Target, bleomycin resistance protein: MEDISFRPAIPILRIFDEHKAREFYVDFLGFRIEWEHRYGDNFPLYMQVARGNCILHLSEHHGDCCPGSAVRIEVSHIRLLHAEMRGKKYKYAKPGLDQDDHEVTVTDPFGNRIIFYEQVSS
Starting antibody Fv, heavy (VH) then light (VL) chain: VH: QVQLRESGPGLVKPSQTLSLTCTVSGDSISSSRYLWNWIRQRPGRGLEWIGYILGDGRANYNPSLRSRIAISLETAKNQLSLRLSSVSAADTAIYYCARARLFHGHHPPENAFDFWGQGTLVTVSS VL: DIQMTQSPSSLSASVGDRVTITCRASHNIFIFFNWYQQKPGKAPKLLIYAASRLHSGVPSRFSGSGSRTDFTLTISSLQPEDFAAYYCQQHSSYPLTFGQGTRLEIK

Computed backbone of the complex, before any changes:
Amino acid sequence: MEDISFRPAIPILRIFDEHKAREFYVDFLGFRIEWEHRYGDNFPLYMQVARGNCILHLSEHHGDCCPGSAVRIEVSHIRLLHAEMRGKKYKYAKPGLDQDDHEVTVTDPFGNRIIFYEQVSS
Amino acid sequence: QVQLRESGPGLVKPSQTLSLTCTVSGDSISSSRYLWNWIRQRPGRGLEWIGYILGDGRANYNPSLRSRIAISLETAKNQLSLRLSSVSAADTAIYYCARARLFHGHHPPENAFDFWGQGTLVTVSS
Amino acid sequence: DIQMTQSPSSLSASVGDRVTITCRASHNIFIFFNWYQQKPGKAPKLLIYAASRLHSGVPSRFSGSGSRTDFTLTISSLQPEDFAAYYCQQHSSYPLTFGQGTRLEIK
């Protein structure tokens, strides 16, 4: 019980526009905003969003992270997730499954790549 | 160990400018890690946030006081100052300086005001 | 501005009692919420930050709970040194605002 224990990482992704971030992460990908914060009216936004056990941070702060990052997110039932995405009218991306039907990559408005995958069982 | 201490005149006449200084020891006021705040406690009115200043000199003020406030840094003395113009009896209060941690991208801030000065009473009277 | 409303304004209690103080925000402030203790003639002292996290050196009989708009400070077994004023404070939006305070007095 005295060993160092790591918990799941929380990626910090660079964003540049609150409304486009909400459209992509909340409306398109189904994340829920758990909280958001600014240090003043003209200060950058910082948000925590979650879906299930997956937590992401979205930051307008210069220096928190670089734009164009990539994250891989394990999901169950990736075909259902793909169908959910295809059923939404998000005009800037139309996601496709890869040839083996176990990965879907989407790109947010800021160049971040979100790679959903399902673990293949033997 | 961080310590903050307010200083300045205890009595100011109406319509004059209230000037206070907060001396910080144990940290640099130009650090990018902190917000340096002024807070006052008026009799019967509780606590009121006046404003903050960043280590780079950028400030944010309570809109109710903005037209009368200036907060500035004296980096060579590791001090911040408060000037409040055109004072009246309504400005009689205990004035505190306080440190808050500037959120640096990883999680919500852990502390709002984790270190306070002892406070200095300023009375506005003829 | 976000209004912070504390209840009750004052409270009399005995050593050993369980005490509960509440604070309500006029807008959603998520968990950007702190509790402070202030003894006469002293500066406020941070007790709880992020709604529920105990500040270093604060006794474990203090606890905080709540999110969004409704928040609670609990003292599980009141001690003589706990008789003080208590203030809530939000930092979700500027200007930062405080509750009006709760005086906790010995019965």

The target is a bacterial protein that protects cells by sequestering the antibiotic bleomycin. No experiment stands behind what follows: the structures are models, and each effect on binding is a computed prediction. Residues were numbered sequentially along each chain, not by an antibody scheme.

The antibody sat on a strand running from target Glu34 to His37 and on the loop after it, Arg38 to Gly40, with Phe43, Tyr46, His61 and Asp64 nearby. Three features stood out: exposed aromatic rings (Trp35, Tyr39, Phe43), acidic side chains (Glu34, Glu36, Asp64) and open backbone on the loop. In the starting design, light Phe30 and Phe32 lay along the strand, and light His91 bonded to target His37 through its backbone. Light Tyr94 and heavy Leu35, Leu102 and Phe103 gathered around target Tyr39. The side chain of heavy Tyr52 hydrogen-bonded to the backbone of Tyr39 and rested on Phe43.

Variant 1: heavy R101N

This mutation, in CDR-H3, replaced a long, charged side chain with a short, polar one. Arg101 had made only marginal contact with target Tyr39. The variant ranked about level with the incumbent, which stayed as it was. Asn101 was just as marginal, and heavy Phe103 no longer packed against Tyr39. Position 101 probably lay too far out for its charge to matter.

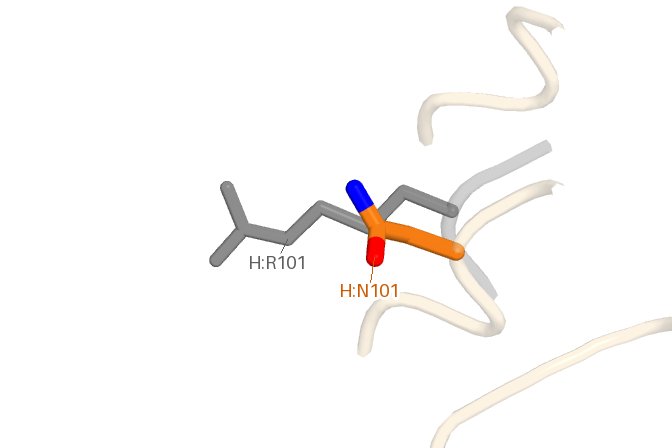
Close-up of heavy R101N, with the old side chain in gray and the new one in orange; target residues would be blue, but none is close enough to be drawn. Throughout, dashed lines are the polar contacts of just the one model drawn; a bond that most other predictions lack is treated as absent in the text.

Variant 2: light F30Y

In CDR-L1, Phe30 lay against target Glu34, Trp35 and Glu36. The mutation kept the ring and added a hydroxyl. It outperformed the incumbent in silico and was carried forward. Tyr30 held all three packing contacts and gained a hydrogen bond to Glu36. A polar group beside an acidic residue is the likely benefit.

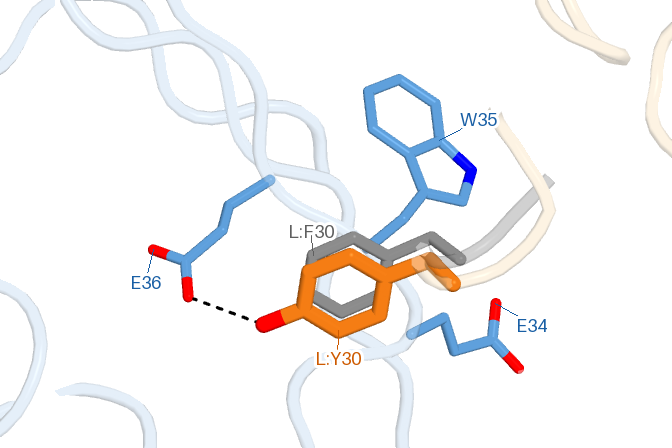
Close-up of light F30Y beside target Glu34, Trp35 and Glu36.

Variant 3: heavy N111D + light Y94R

Heavy Asn111, in CDR-H3, had been at the fringe of target Tyr39, while light Tyr94, in CDR-L3, packed on Tyr39 and Gly40. Together the mutations were expected to hurt binding, and neither was kept. Yet the model showed more contacts: Asp111 bonded to and packed on Tyr39, Arg94 bonded to the backbone of Arg38 and Tyr39, and heavy Tyr52 also packed on Tyr39. The contacts therefore do not explain the result. Placing Arg94 near the target's own positive Arg38 may have carried a cost.

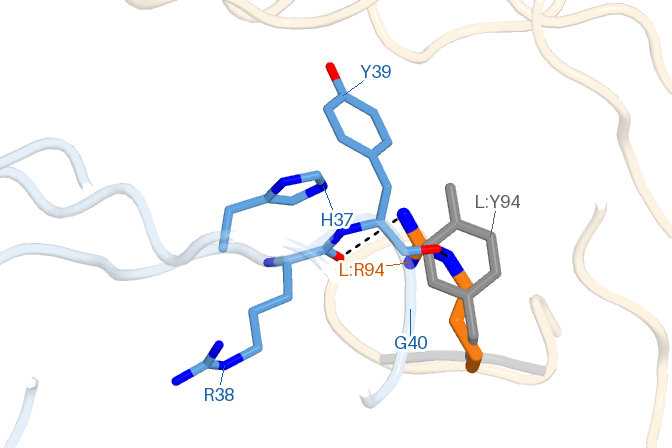
Close-up of light Y94R near target His37, Arg38, Tyr39 and Gly40.

Variant 4: light F32V + light Y94F

Phe32, in CDR-L1, packed on target Trp35, Glu36 and His37; Tyr94 again covered Tyr39 and Gly40. One mutation removed a ring, the other only a hydroxyl. The modelled interaction became far weaker, and the incumbent stood. The model could no longer place the antibody on the site with any certainty, so there were no new contacts to read. Val32 offers less surface to the strand, a plausible cause, but the pair cannot be separated.

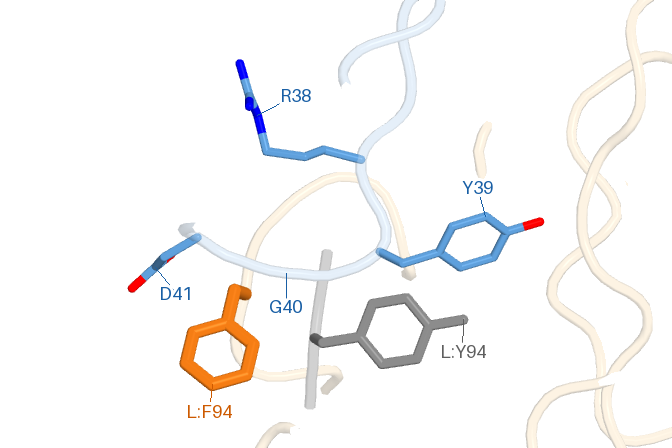
Close-up of light Y94F near target Arg38, Tyr39, Gly40 and Asp41.

Variant 5: heavy L102F + heavy H107S

Both mutations fell in CDR-H3. Leu102 packed on target Tyr39, and His107 hydrogen-bonded to Gln48. The pair was predicted to be advantageous, and both changes joined the incumbent. Phe102 reached Phe43 as well as Tyr39, while Ser107 had no lasting contact. Elsewhere, heavy Arg58 packed on Phe43, heavy His104 bonded to Asp64, and the backbone of heavy Glu110 bonded to Tyr39. An aromatic ring suits a patch of aromatic rings, though H107S may have shared in the gain.

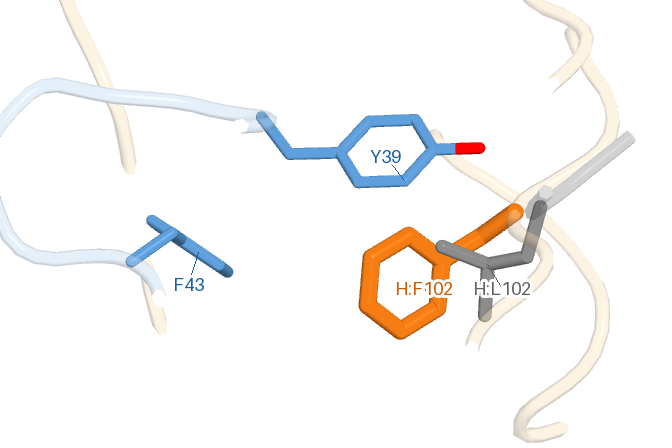
Close-up of heavy L102F near target Tyr39 and Phe43.

Variant 6: heavy Y52N + heavy L54I + heavy G105A

Tyr52 and Leu54 belong to CDR-H2, where both packed on target Phe43 and Tyr52 also bonded to the backbone of Tyr39. Gly105, in CDR-H3, bonded to Asp64 through its backbone. The triple variant ranked worse and was dropped. Asn52 and Ile54 made no stable contact, and Ala105 only brushed Ile12, Tyr46 and Asp64. Heavy Leu35, Arg58 and Glu110 lost contacts too, while light Tyr94 gained a backbone-to-backbone bond with Tyr39 and packing on Phe43. Lost aromatic surface at position 52 is a likely contributor, but three changes came at once.

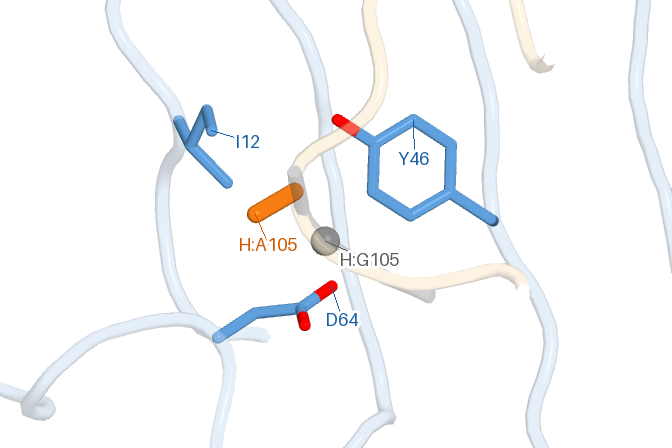
Close-up of heavy G105A near target Ile12, Tyr46 and Asp64.

Variant 7: light Y30E + light H91Q

Tyr30 packed along target Glu34, Trp35 and Glu36 and bonded to Glu36. His91, in CDR-L3, bonded to His37 through both backbone and side chain. The two mutations together were predicted to be severely damaging, so the incumbent was unchanged. No trustworthy placement on the target emerged. Glu30 would set a negative charge beside two others, which probably repelled, although H91Q could have added to the harm.

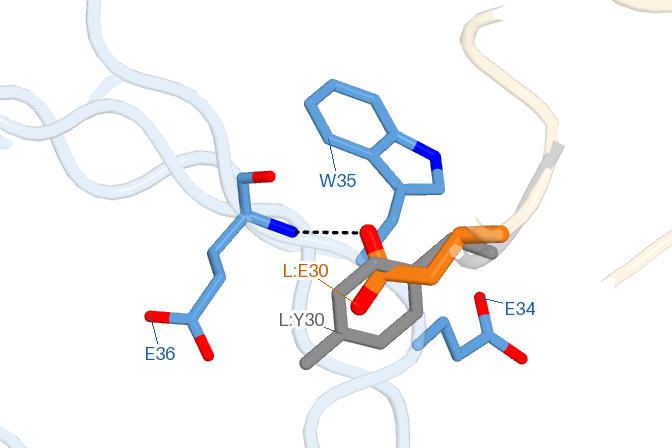
Close-up of light Y30E beside target Glu34, Trp35 and Glu36.

Variant 8: heavy F102W + light F32Y

Phe102 packed on target Tyr39 and Phe43, and light Phe32 on Trp35, Glu36 and His37. Both mutations kept an aromatic ring: one enlarged it, the other added a hydroxyl. In silico the variant underperformed by a wide margin and was set aside. The antibody's position again became uncertain. Added bulk or polarity may have fitted poorly, but nothing shows which mutation was at fault.

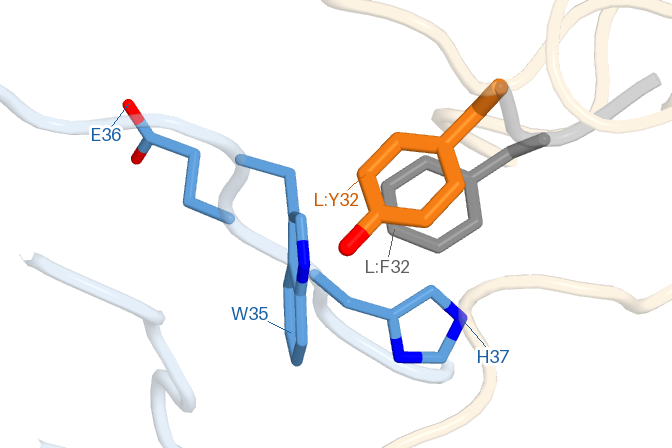
Close-up of light F32Y beside target Trp35, Glu36 and His37.

Variant 9: heavy F102Y + light Y30F

This pair added a hydroxyl to heavy Phe102, which packed on target Tyr39 and Phe43, and removed the one on light Tyr30, which bonded to Glu36. Overall the change was predicted to be tolerated, with no clear gain, and the incumbent stayed. Tyr102 kept Tyr39 but not Phe43; Phe30 kept its packing without the bond; heavy Arg58 let go of Phe43. Both positions remained aromatic, which may be why little changed, though opposing effects could also have cancelled.

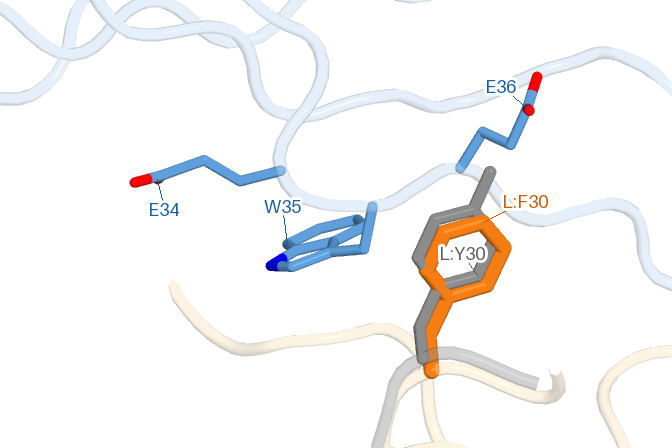
Close-up of light Y30F beside target Glu34, Trp35 and Glu36.

Variant 10: heavy F103G

By this stage heavy Phe103 met target Tyr39 only through a backbone hydrogen bond. The mutation stripped away its whole side chain. The variant ranked on a par with the incumbent and was not adopted. Gly103 made the same backbone bond, though heavy Arg58 lost its packing on Phe43. The ring had probably contributed little, since the contact never depended on it.

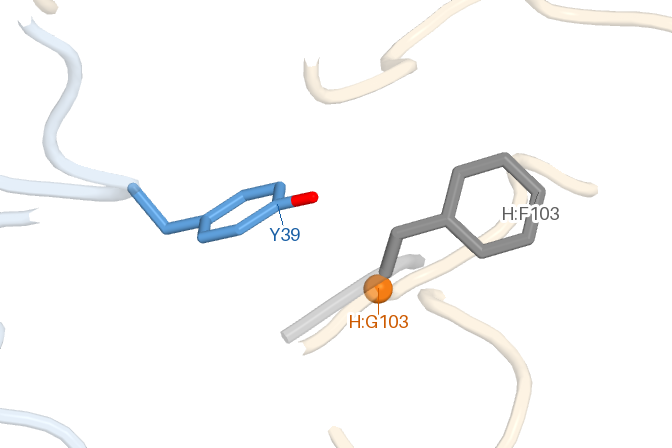
Close-up of heavy F103G near target Tyr39.

Variant 11: heavy Y52I

Here Tyr52 was changed alone, giving up its side-chain bond to the backbone of target Tyr39 and its packing on Phe43. The modelled interaction got weaker, and Tyr52 was retained. Ile52 scarcely reached Tyr39, and new packing of heavy Phe102 on His61 did not make up the difference. Ile has neither a ring nor a polar group, so it could replace neither contact.

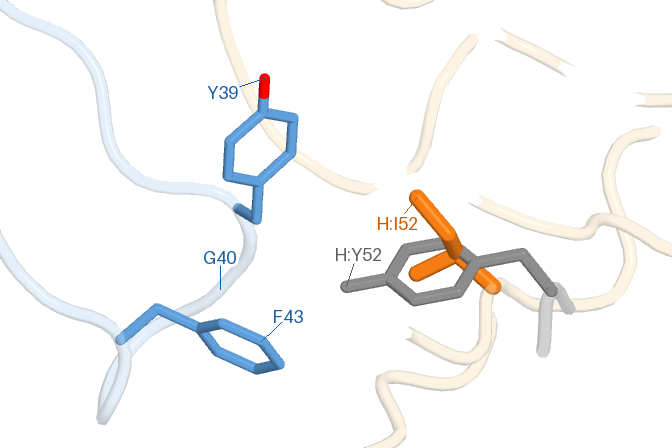
Close-up of heavy Y52I near target Tyr39, Gly40 and Phe43.

Variant 12: heavy F103G + heavy P109L

F103G returned, now with a second CDR-H3 mutation. Phe103 still had its backbone bond to target Tyr39, and Pro109 packed on Trp35, His37 and Tyr39. This pair was expected to help, and both mutations were carried forward. Leu109 packed on Trp35 alone and Gly103 hardly met Tyr39, but heavy Pro108 settled on His37 and heavy His104 moved from His61 and Asp64 to Gly63. Arg58 again lost Phe43. Since F103G alone had been neutral, P109L or the combination likely mattered; greasy Leu suits the face of Trp35.

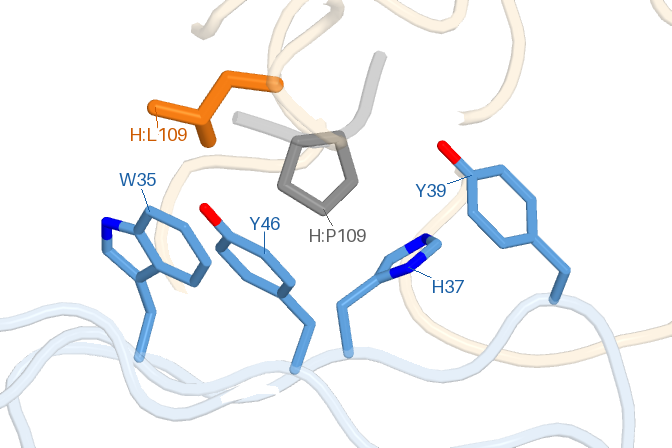
Close-up of heavy P109L near target Trp35, His37, Tyr39 and Tyr46.

Variant 13: heavy N60H + light Y30V

Asn60, in CDR-H2, used its side chain to bond to the backbone of target Tyr39; light Tyr30 had its packing on Glu34, Trp35 and Glu36 and its bond to Glu36. The variant ranked worse, and neither mutation was kept. His60 packed on Gly40 instead, and Val30 touched only Trp35. Heavy His104 also left Gly63, and light Phe32 left Glu36. Val is too small and nonpolar to replace Tyr30, a probable part of the loss.

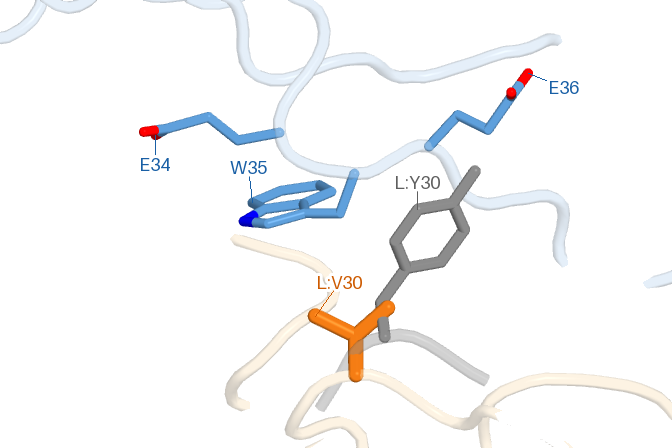
Close-up of light Y30V beside target Glu34, Trp35 and Glu36.

Variant 14: light Y30M

This mutation tested position 30 alone, swapping the Tyr that spanned target Glu34, Trp35 and Glu36 for a long, nonpolar side chain. It was predicted to be damaging, and Tyr30 remained. Met30 packed only on Trp35, and heavy His104 lost its bond to Gly63. Length without a ring or a hydroxyl was apparently not enough.

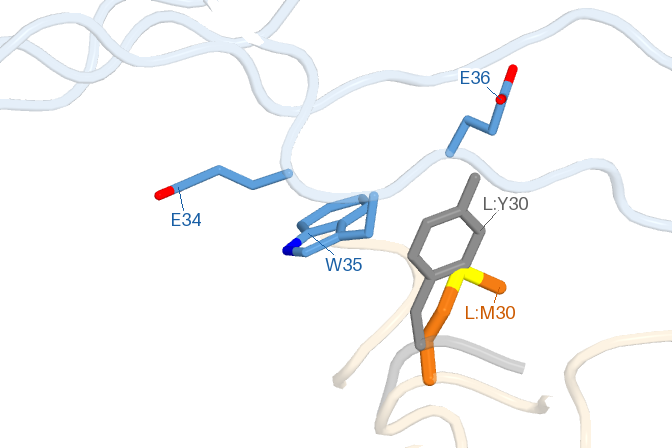
Close-up of light Y30M beside target Glu34, Trp35 and Glu36.

Variant 15: heavy A59T + heavy N111S + light I31R

Ala59, in CDR-H2, and light Ile31, in CDR-L1, had no steady contact with the target; heavy Asn111 packed on Tyr39. The modelled interaction got stronger, and all three mutations were adopted. Still, Thr59 only grazed Phe43, Ser111 only grazed Tyr39, and Arg31 touched nothing. Heavy Pro108 gained Tyr39, while His104 lost Gly63 and light Tyr30 lost its bond to Glu36. The contacts do not account for the gain. Arg31's positive charge near an acidic strand may have helped, but no single mutation can be credited.

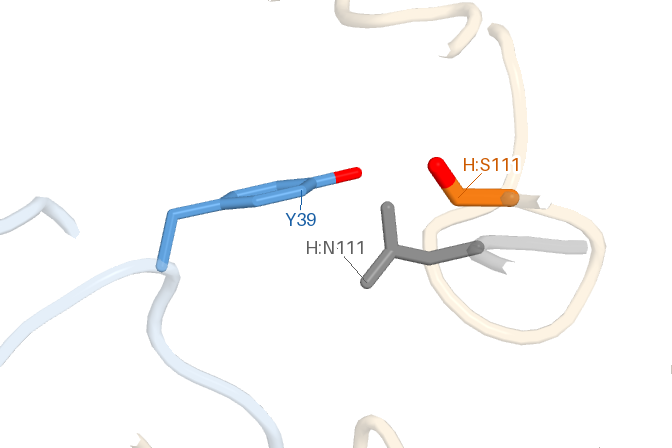
Close-up of heavy N111S near target Tyr39.

The last incumbent was the best design overall, and it ranked far better than the start. It carried heavy A59T, L102F, F103G, H107S, P109L and N111S, and light F30Y and I31R.

Final design, heavy then light chain: VH: QVQLRESGPGLVKPSQTLSLTCTVSGDSISSSRYLWNWIRQRPGRGLEWIGYILGDGRTNYNPSLRSRIAISLETAKNQLSLRLSSVSAADTAIYYCARARFGHGHSPLESAFDFWGQGTLVTVSS VL: DIQMTQSPSSLSASVGDRVTITCRASHNIYRFFNWYQQKPGKAPKLLIYAASRLHSGVPSRFSGSGSRTDFTLTISSLQPEDFAAYYCQQHSSYPLTFGQGTRLEIK

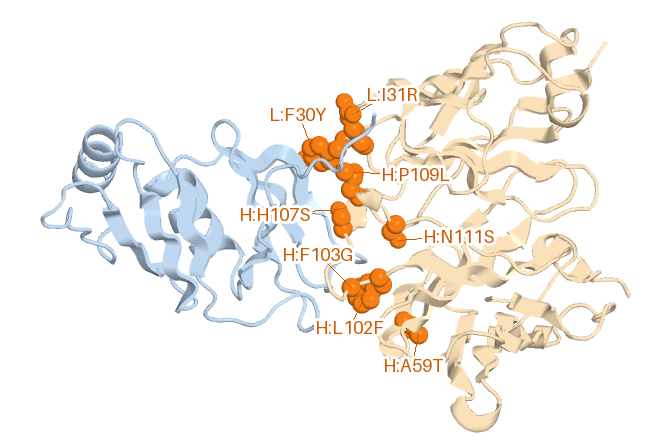
The whole final complex, with the target in pale blue, the binder in pale orange and the side chains that differ from the start as orange spheres.

What this target wants from a binder

The predictions favored aromatic side chains against the strand and its loop. Light position 30 called for a ring, preferably Tyr: Met alone ranked worse, and Val and Glu failed in pairs. Phe was weaker in one comparison but roughly neutral when paired with F102Y. Negative charge near target Glu34 and Glu36 looked unwise. Light Phe32 was best left alone, although both of its replacements were tested alongside other mutations.

Around target Tyr39 and Phe43, heavy position 52 needed Tyr, which combines a ring with a side-chain bond to the loop backbone. Phe served well at heavy 102; Tyr appeared tolerable there, and Trp risky, each judged only in pairs. Heavy Asn60 and light Tyr94 also seemed worth keeping, with the same caution. Leu at heavy 109 suited Trp35.

Not every position near the site needed a large side chain. Heavy 103 accepted Gly, and heavy 101 accepted either Arg or Asn. Heavy Gly105 reached Asp64 through its backbone, so it offers little reason to add bulk. Contact counting had limits as well: one variant gained bonds and ranked worse, while the last improvement came with few new contacts.